# Substitutions in a minibinder against an Aeromonas TetR family protein

The target was a TetR family transcriptional regulator C-terminal domain-containing protein from Aeromonas.

Target sequence: MTEAIHWAGAQASEQLQRCLQADAWQGLGLFVSHWRERLTQSHFCAGCPIVAAAIEAQHEEDGEPIKEAVAQVFGHWQQLIADHLMAQGQADASARACALGIIASIEGAIVLCRAHQSSEPLDAVLACLPRLMGTAE

Starting binder sequence: SNFDKEKYKELIKFFKDFFKENGIDDPADLAALEKMEKSKDPFLMEYAEDFLELIDDMDFKEIRFFFRILFA

The predicted pose of the binder on its target:
Amino acid sequence: MTEAIHWAGAQASEQLQRCLQADAWQGLGLFVSHWRERLTQSHFCAGCPIVAAAIEAQHEEDGEPIKEAVAQVFGHWQQLIADHLMAQGQADASARACALGIIASIEGAIVLCRAHQSSEPLDAVLACLPRLMGTAE
Amino acid sequence: SNFDKEKYKELIKFFKDFFKENGIDDPADLAALEKMEKSKDPFLMEYAEDFLELIDDMDFKEIRFFFRILFA
């Protein structure tokens, strides 16, 4: 089970990394746009397998290795985004907090897109990305 | 591509056969399989061959879990 989680996580990490390297200022927007395309092409059936794994872990007799793998994948995505924000001049603590908020916003928007059968939640994330990336609190 | 579409059809057939051979009649799993057959998720189509390769090393519980994280 954990090998499949890490494999699926690695594919998303590679796509995220390509987007971030392609454009220093709009790379996250490219990544969000790829999810928007995936959802529309799948008639809003697509979902994040890592979130699905986190949910399914609660139904597994030995779910702790699954939860650990999920946490490792999300942690890696957080570090990739945080590294990107730090390269733009953000402090380490702010970059890590913003990265976590960005991941939560994208994952939440995917759930909302599926529930509403609409891309509007991801469009909202795209519109809010500059604030999500640049609001240090 | 035509190759991705053929591998996706192969993946769908694998799960149909898996459900049939193992007597899986959970309504949620059957509904997800029907939905998956009609879905055109670009990620699943692009990586269908890789998913089939991963499944070769999986046992029964792993295959059911893998189905649910990808298709439910």

All structures and binding outcomes described here were computed, and none was measured.

## Phe51Gln and Phe65Trp

In the starting binder, the first reference, Phe51 lay against target Trp7, and Phe65 nestled among target Met1, Ile5, Ala53, Glu56 and Ile66. Together, the substitutions were predicted to weaken binding greatly. No reliable complex emerged. Polar glutamine may have suited Trp7 poorly, or tryptophan may have overfilled the site of Phe65.

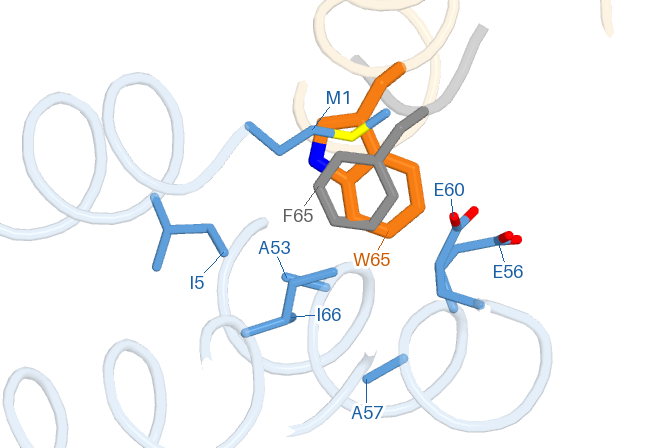
Phe65Trp among target Met1, Ile5, Ala53, Glu56 and Ile66, with the old side chain gray, the new one orange and target residues blue. Dashes in these pictures mark polar contacts in a single prediction; only those that persist from model to model count as bonds in the text.

## Ser39Ile, Asp50Ser and Ile69Arg

Binder Ser39 grazed target Ser42 and Cys45, Asp50 met target Trp7, and Ile69 covered target Ala52 and Ala53. The substitutions lowered predicted affinity sharply. The binder's placement became uncertain, perhaps because charged arginine was ill suited to a surface of alanine methyl groups.

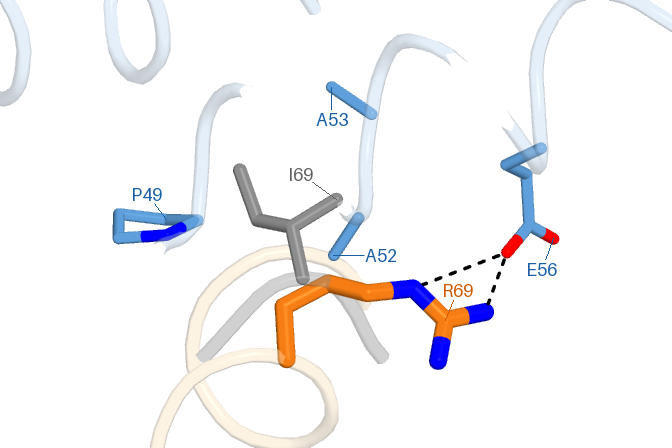
Ile69Arg near target Pro49, Ala52, Ala53 and Glu56.

## Lys40Glu and Ile69Ala

Binder Lys40, in a loop, only brushed target Gln41 and Ser42, while Ile69 rested on the target's alanine pair. Of the two designs, the reference was by far the better predicted binder. The variant found no dependable binding mode. Shortening Ile69 probably removed useful nonpolar surface, although the charge reversal may also have mattered.

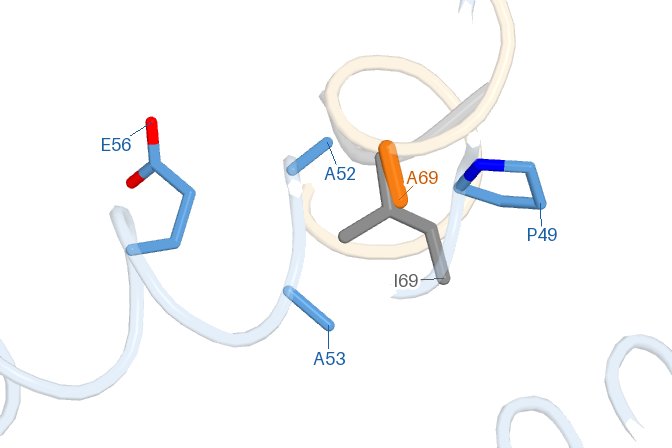
Ile69Ala beside target Pro49, Ala52 and Ala53.

## Phe51Gln, Phe65Leu and Arg68Glu

Binder Phe51 touched target Trp7, Phe65 occupied its largely nonpolar site, and Arg68 formed a salt bridge with target Glu56. This combination greatly weakened modelled binding. Its geometry could not be trusted, but glutamate would plausibly repel Glu56, and leucine would fill less space than the ring.

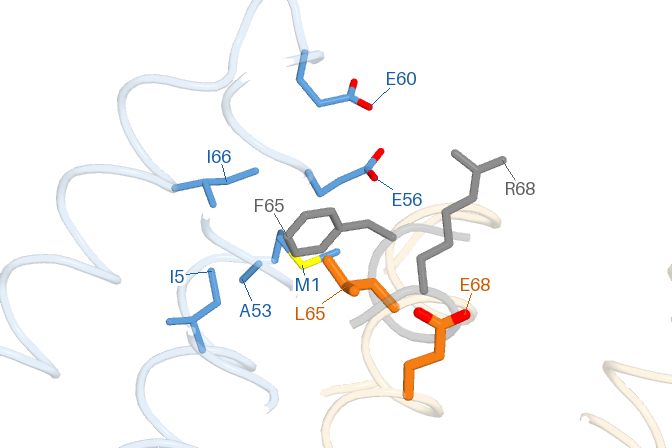
Phe65Leu and Arg68Glu near target Ile5, Ala53, Glu56 and Glu60.

## Phe43Tyr and Phe65His

Binder Phe43 lay against target Gln11 and Arg38, and Phe65 against the patch around target Ile5 and Ile66. Predicted affinity fell steeply. Again no credible complex formed. Both rings had become more polar, which may have been especially costly among the nonpolar neighbors of position 65.

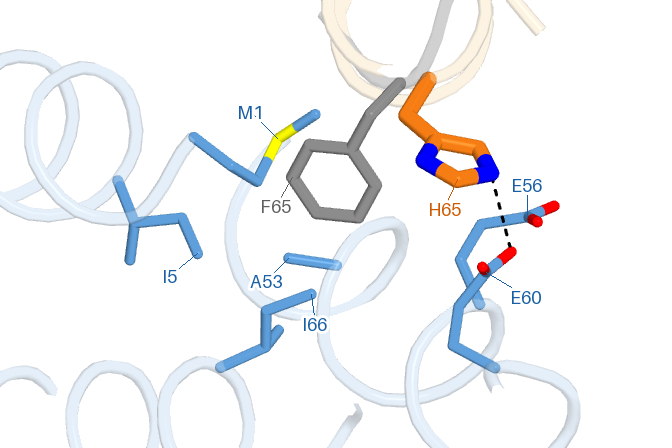
Phe65His among target Met1, Ile5, Ala53 and Ile66.

## Phe51Tyr, Glu62Asp and Arg68Tyr

Binder Phe51 contacted target Trp7, Glu62 hydrogen-bonded to the backbone of target Met1, and Arg68 paired with target Glu56. The comparison of predicted binding favored the reference. Tyr51 kept Trp7 and reached target Gln11, and Asp62 preserved the hydrogen bond, but Tyr68 made no lasting contact. The missing salt bridge was a likely cause, though binder Tyr47 also lost Trp7.

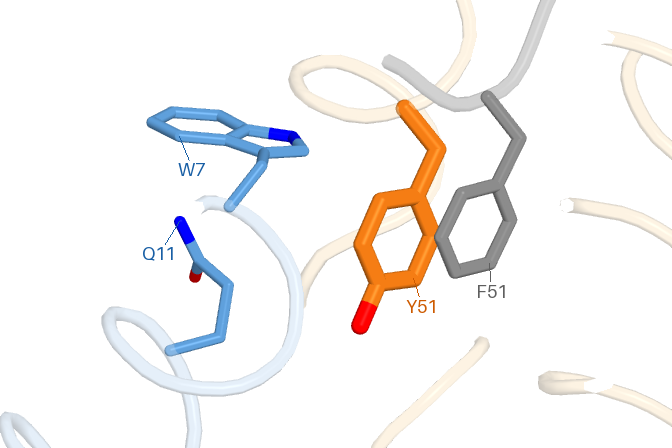
Phe51Tyr beside target Trp7 and Gln11.

## Asp50Glu, Phe51Ile and Leu54Met

All three original residues, on the binder's third helix, touched target Trp7. Their replacement was predicted to strengthen binding greatly, and the variant became the reference.

Glu50 added a hydrogen bond to Trp7, Ile51 retained its contact, and Met54 spanned target Glu3 and Trp7. Binder Phe66 now met Trp7 too. The longer glutamate probably reached the indole NH more easily, while the nonpolar residues may have enclosed the ring more closely. No substitution could be credited alone.

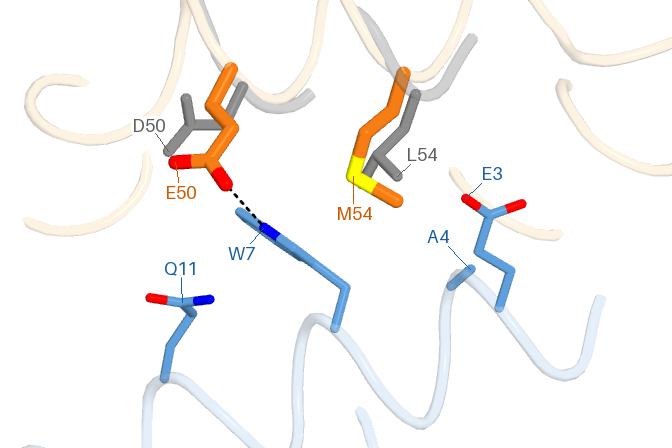
Leu54Met and Asp50Glu around target Glu3, Ala4, Trp7 and Gln11.

## Phe43Gln, Ile69Leu and Ala72Met

In the new reference, Phe43 touched target Trp7, Gln11 and Arg38, and Ile69 touched target Ala4, Pro49, Ala52 and Ala53. The backbone of binder Ala72 hydrogen-bonded to target Arg114. The substitutions cut predicted affinity severely.

Gln43 gained a hydrogen bond to Arg38 but lost its other partners. Leu69 exchanged Ala52 for target Ile5, and Met72 kept the backbone bond. The new polar contact apparently could not offset the missing ring and altered packing.

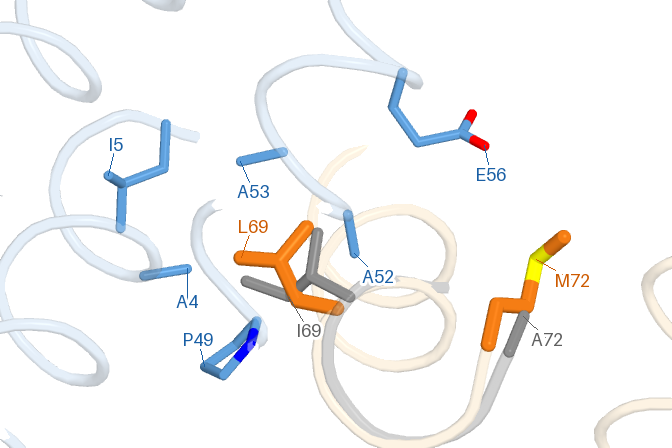
Ile69Leu and Ala72Met, shown with target Ala4, Ile5, Pro49, Ala52 and Ala53.

## Glu6Lys, Tyr47Arg and Asp57Ser

Binder Tyr47 lay against target Trp7 and Gln11, hydrogen-bonding to the latter, while Glu6 and Asp57 had no persistent target contacts. Of the two designs, the variant was the better predicted binder, and it became the reference.

Arg47 reproduced the tyrosine's interactions despite approaching the like charge of target Arg18. Lys6 and Ser57 remained uninvolved, and binder Phe43 lost Trp7. The contacts did not explain the gain, although the binder's less negative charge may have helped.

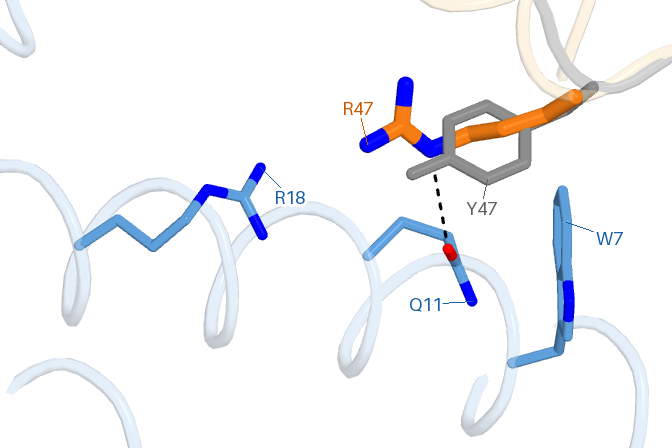
Tyr47Arg near target Trp7, Gln11 and Arg18.

## Asp41Gln and Lys61Met

Binder Asp41 formed a salt bridge with target Arg38, and Lys61 skimmed target Met1. The substitutions left predicted binding essentially as it was, and were not retained. Gln41 traded the bridge for contacts with target Ser42 and Ala46, while Met61 stayed peripheral. A new backbone hydrogen bond between binder Lys40 and target Ser42 may have helped compensate.

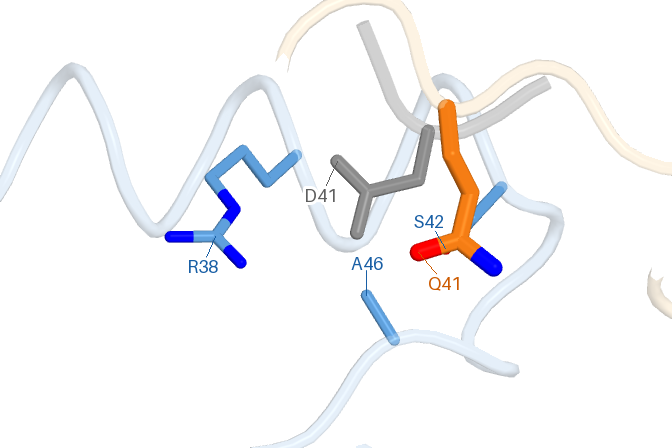
Asp41Gln near target Arg38, Ser42 and Ala46.

## Lys40Asn, Phe43His and Arg47Met

Binder Lys40 lay at the interface edge, Phe43 met target Gln11 and Arg38, and Arg47 engaged target Trp7 and Gln11. Computed affinity was about unchanged, so the reference stood.

Asn40 remained marginal, and His43 kept only Arg38. Met47 retained both neighbors but lost the Gln11 hydrogen bond, along with the unfavorable approach to target Arg18. These effects may have cancelled.

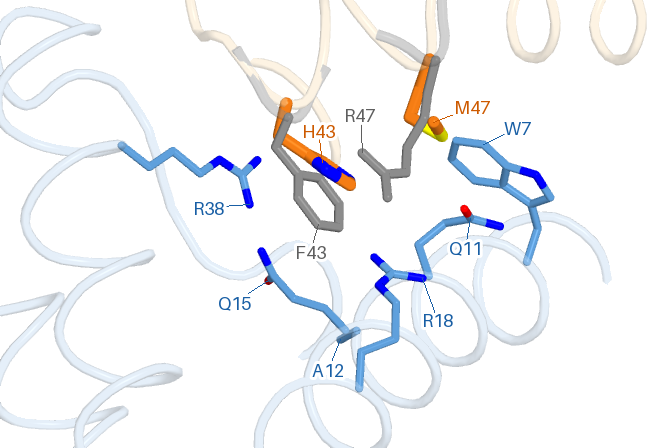
Arg47Met and Phe43His near target Trp7, Gln11, Arg18 and Arg38.

## Lys35Phe, Phe43Ser and Arg68Lys

Binder Lys35 touched target Cys45 near the positive target Arg114, Phe43 spanned target Gln11 and Arg38, and Arg68 paired with target Glu56. The reference was much the stronger binder in the predictions.

Phe35 kept Cys45, Ser43 kept only Arg38, and Lys68 touched Glu56 without a salt bridge. Since His43 had lost Gln11 without evident penalty, the absent ring or broken bridge seemed likelier causes.

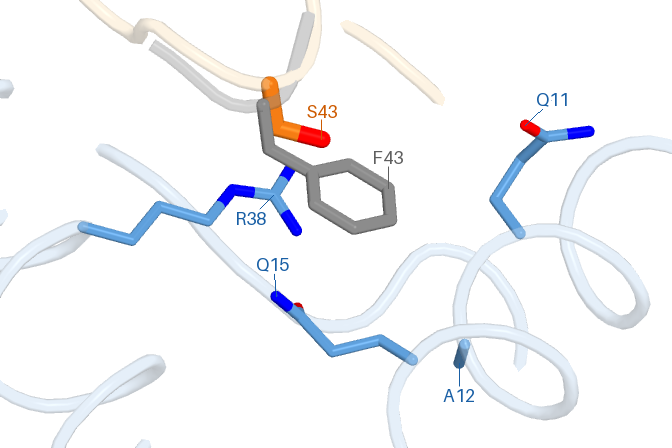
Phe43Ser near target Gln11, Gln15 and Arg38.

## Ser39Ala and Leu44Tyr

Binder Ser39 rested against target Cys45, and Leu44 made only glancing contact with target Arg38. The pair strengthened predicted binding and was carried into a new reference.

Ala39 touched both target Ser42 and Cys45, Tyr44 hydrogen-bonded to Arg38, and binder Leu70 came against target Trp7. A compact methyl group and a hydroxyl able to reach the arginine could each have contributed.

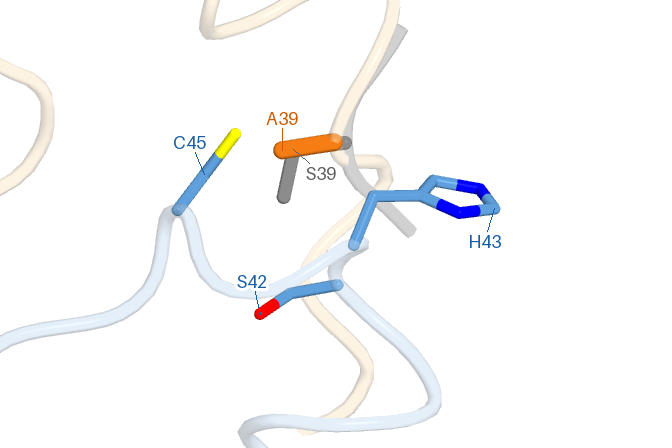
Ser39Ala beside target Ser42, His43 and Cys45.

## Lys35Glu, Ala39Ile and Tyr44Lys

Binder Lys35 and Ala39 both met target Cys45, and Tyr44 held its hydrogen bond to target Arg38. The substitutions lowered predicted affinity markedly.

Glu35 largely withdrew from Cys45, while Ile39 kept the alanine's partners. Lys44 replaced the hydrogen bond with a positive charge beside Arg38, a plausible source of the decline. Any relief of repulsion from target Arg114 at position 35 was apparently insufficient.

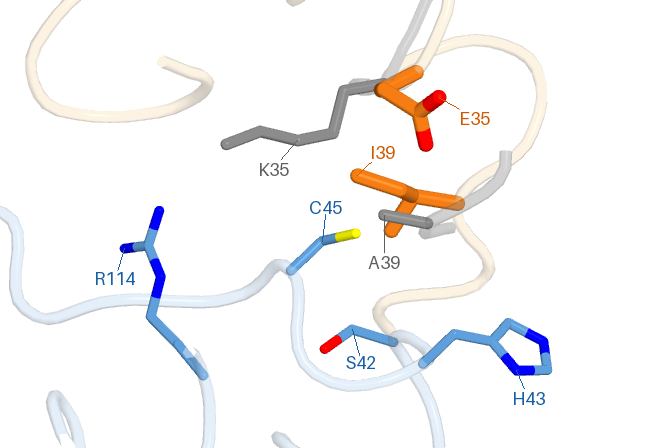
Ala39Ile and Lys35Glu near target Ser42, Cys45 and Arg114.

## Lys35Pro, Arg47Tyr and Phe66Leu

Binder Lys35 touched target Cys45, Arg47 engaged target Trp7 and Gln11, and Phe66 bridged target Ala4 and Trp7. Between the two designs, predicted binding favored the reference.

Pro35 kept Cys45 and Tyr47 preserved the Trp7 and Gln11 interactions, but Leu66 no longer reached Trp7. Binder Ala39 also lost Cys45. Thinner coverage of the tryptophan, or distortion of the second helix by proline, may have been responsible.

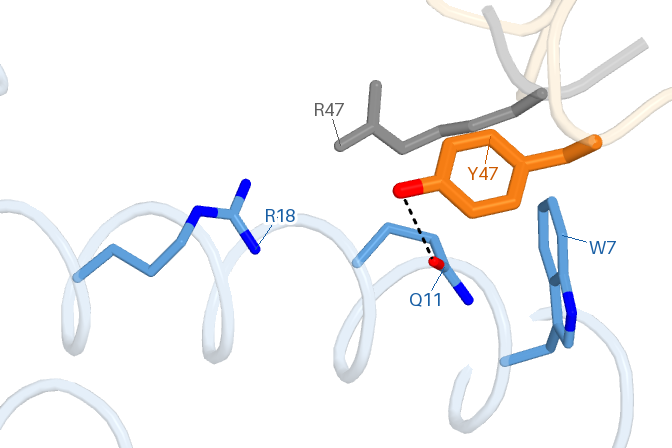
Arg47Tyr beside target Trp7, Gln11 and Arg18.

## Ala39Leu, Pro42Lys and Leu70Ile

Binder Ala39 contacted target Ser42 and Cys45, Pro42 lay against target Arg38 and Gln41, and Leu70 met target Trp7. This set weakened modelled binding.

Leu39 exchanged Ser42 for target His43, Lys42 scarcely reached Gln41, and Ile70 only grazed Trp7. A salt bridge between binder Lys61 and target Glu60 also disappeared. Looser packing at several sites probably accounted for the loss.

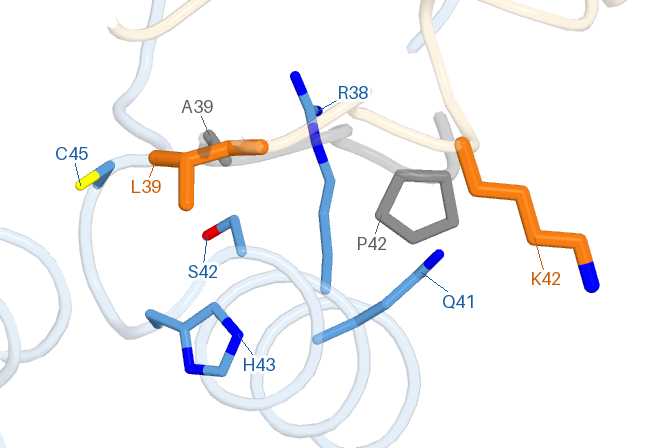
Ala39Leu and Pro42Lys near target Arg38, Gln41, Ser42, His43 and Cys45.

## Lys38Arg, Arg47Met and Ile69Leu

Binder Lys38 brushed target His43, Arg47 hydrogen-bonded to target Gln11, and Ile69 covered target Ala4, Pro49, Ala52 and Ala53. Predicted affinity dropped, and the reference was kept.

The binder's Arg38 stayed peripheral, and Met47 lost the hydrogen bond. Leu69 gained target Ile5 but gave up Pro49 and Ala52, while binder Phe65 lost Ala53. Because Met47 had been tolerated earlier, leucine's different branching was the likelier problem.

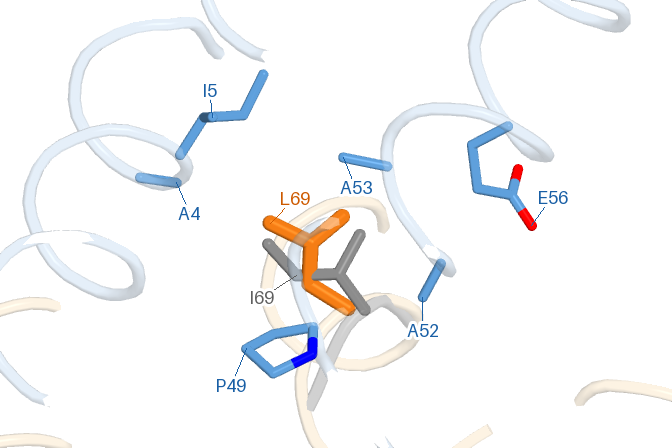
Ile69Leu among target Ala4, Ile5, Pro49, Ala52 and Ala53.

## The final design

The best design was the Ser39Ala and Leu44Tyr variant, which also carried Glu6Lys, Tyr47Arg, Asp50Glu, Phe51Ile, Leu54Met and Asp57Ser. It had a confidently modelled interface and was predicted to bind far better than the starting design.

Final binder sequence: SNFDKKKYKELIKFFKDFFKENGIDDPADLAALEKMEKAKDPFYMERAEEILEMIDSMDFKEIRFFFRILFA

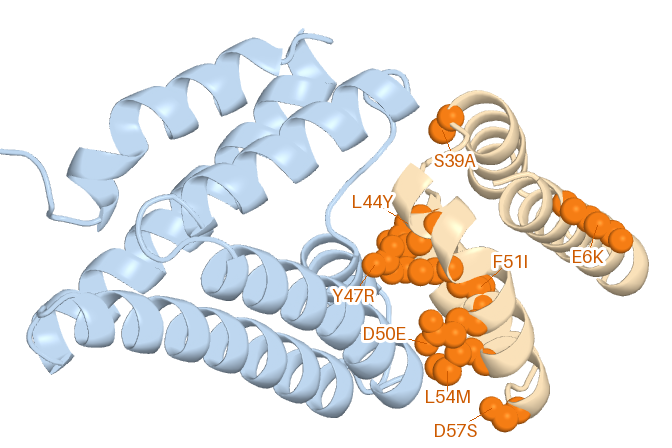
The final complex, with the target pale blue, the binder pale orange and side chains that differ from the start as orange spheres.

## What the target wants from a binder

The predictions favored enclosing target Trp7 with nonpolar side chains at binder positions 51, 54, 66 and 70, together with a hydrogen bond from Glu50. They also favored Phe65 and Ile69 against the patch around target Ala4, Ile5, Pro49, Ala52 and Ala53, flanked by binder Arg68 pairing with target Glu56. Every variant that altered position 65, 68 or 69 fared worse, although each carried other substitutions.

Around target Arg38, the preferred binder had Pro42, a phenylalanine or histidine ring at 43, and a hydrogen-bond partner such as Tyr44. Small Ala39 suited target Ser42 and Cys45, and Arg47 engaged target Gln11. Binder positions 40, 41 and 61 appeared more tolerant.

The predictions argued against bulk at binder position 39, polar or reshaped side chains at 65 and 69, reduced coverage of target Trp7, and like charges facing target Arg38 or Glu56.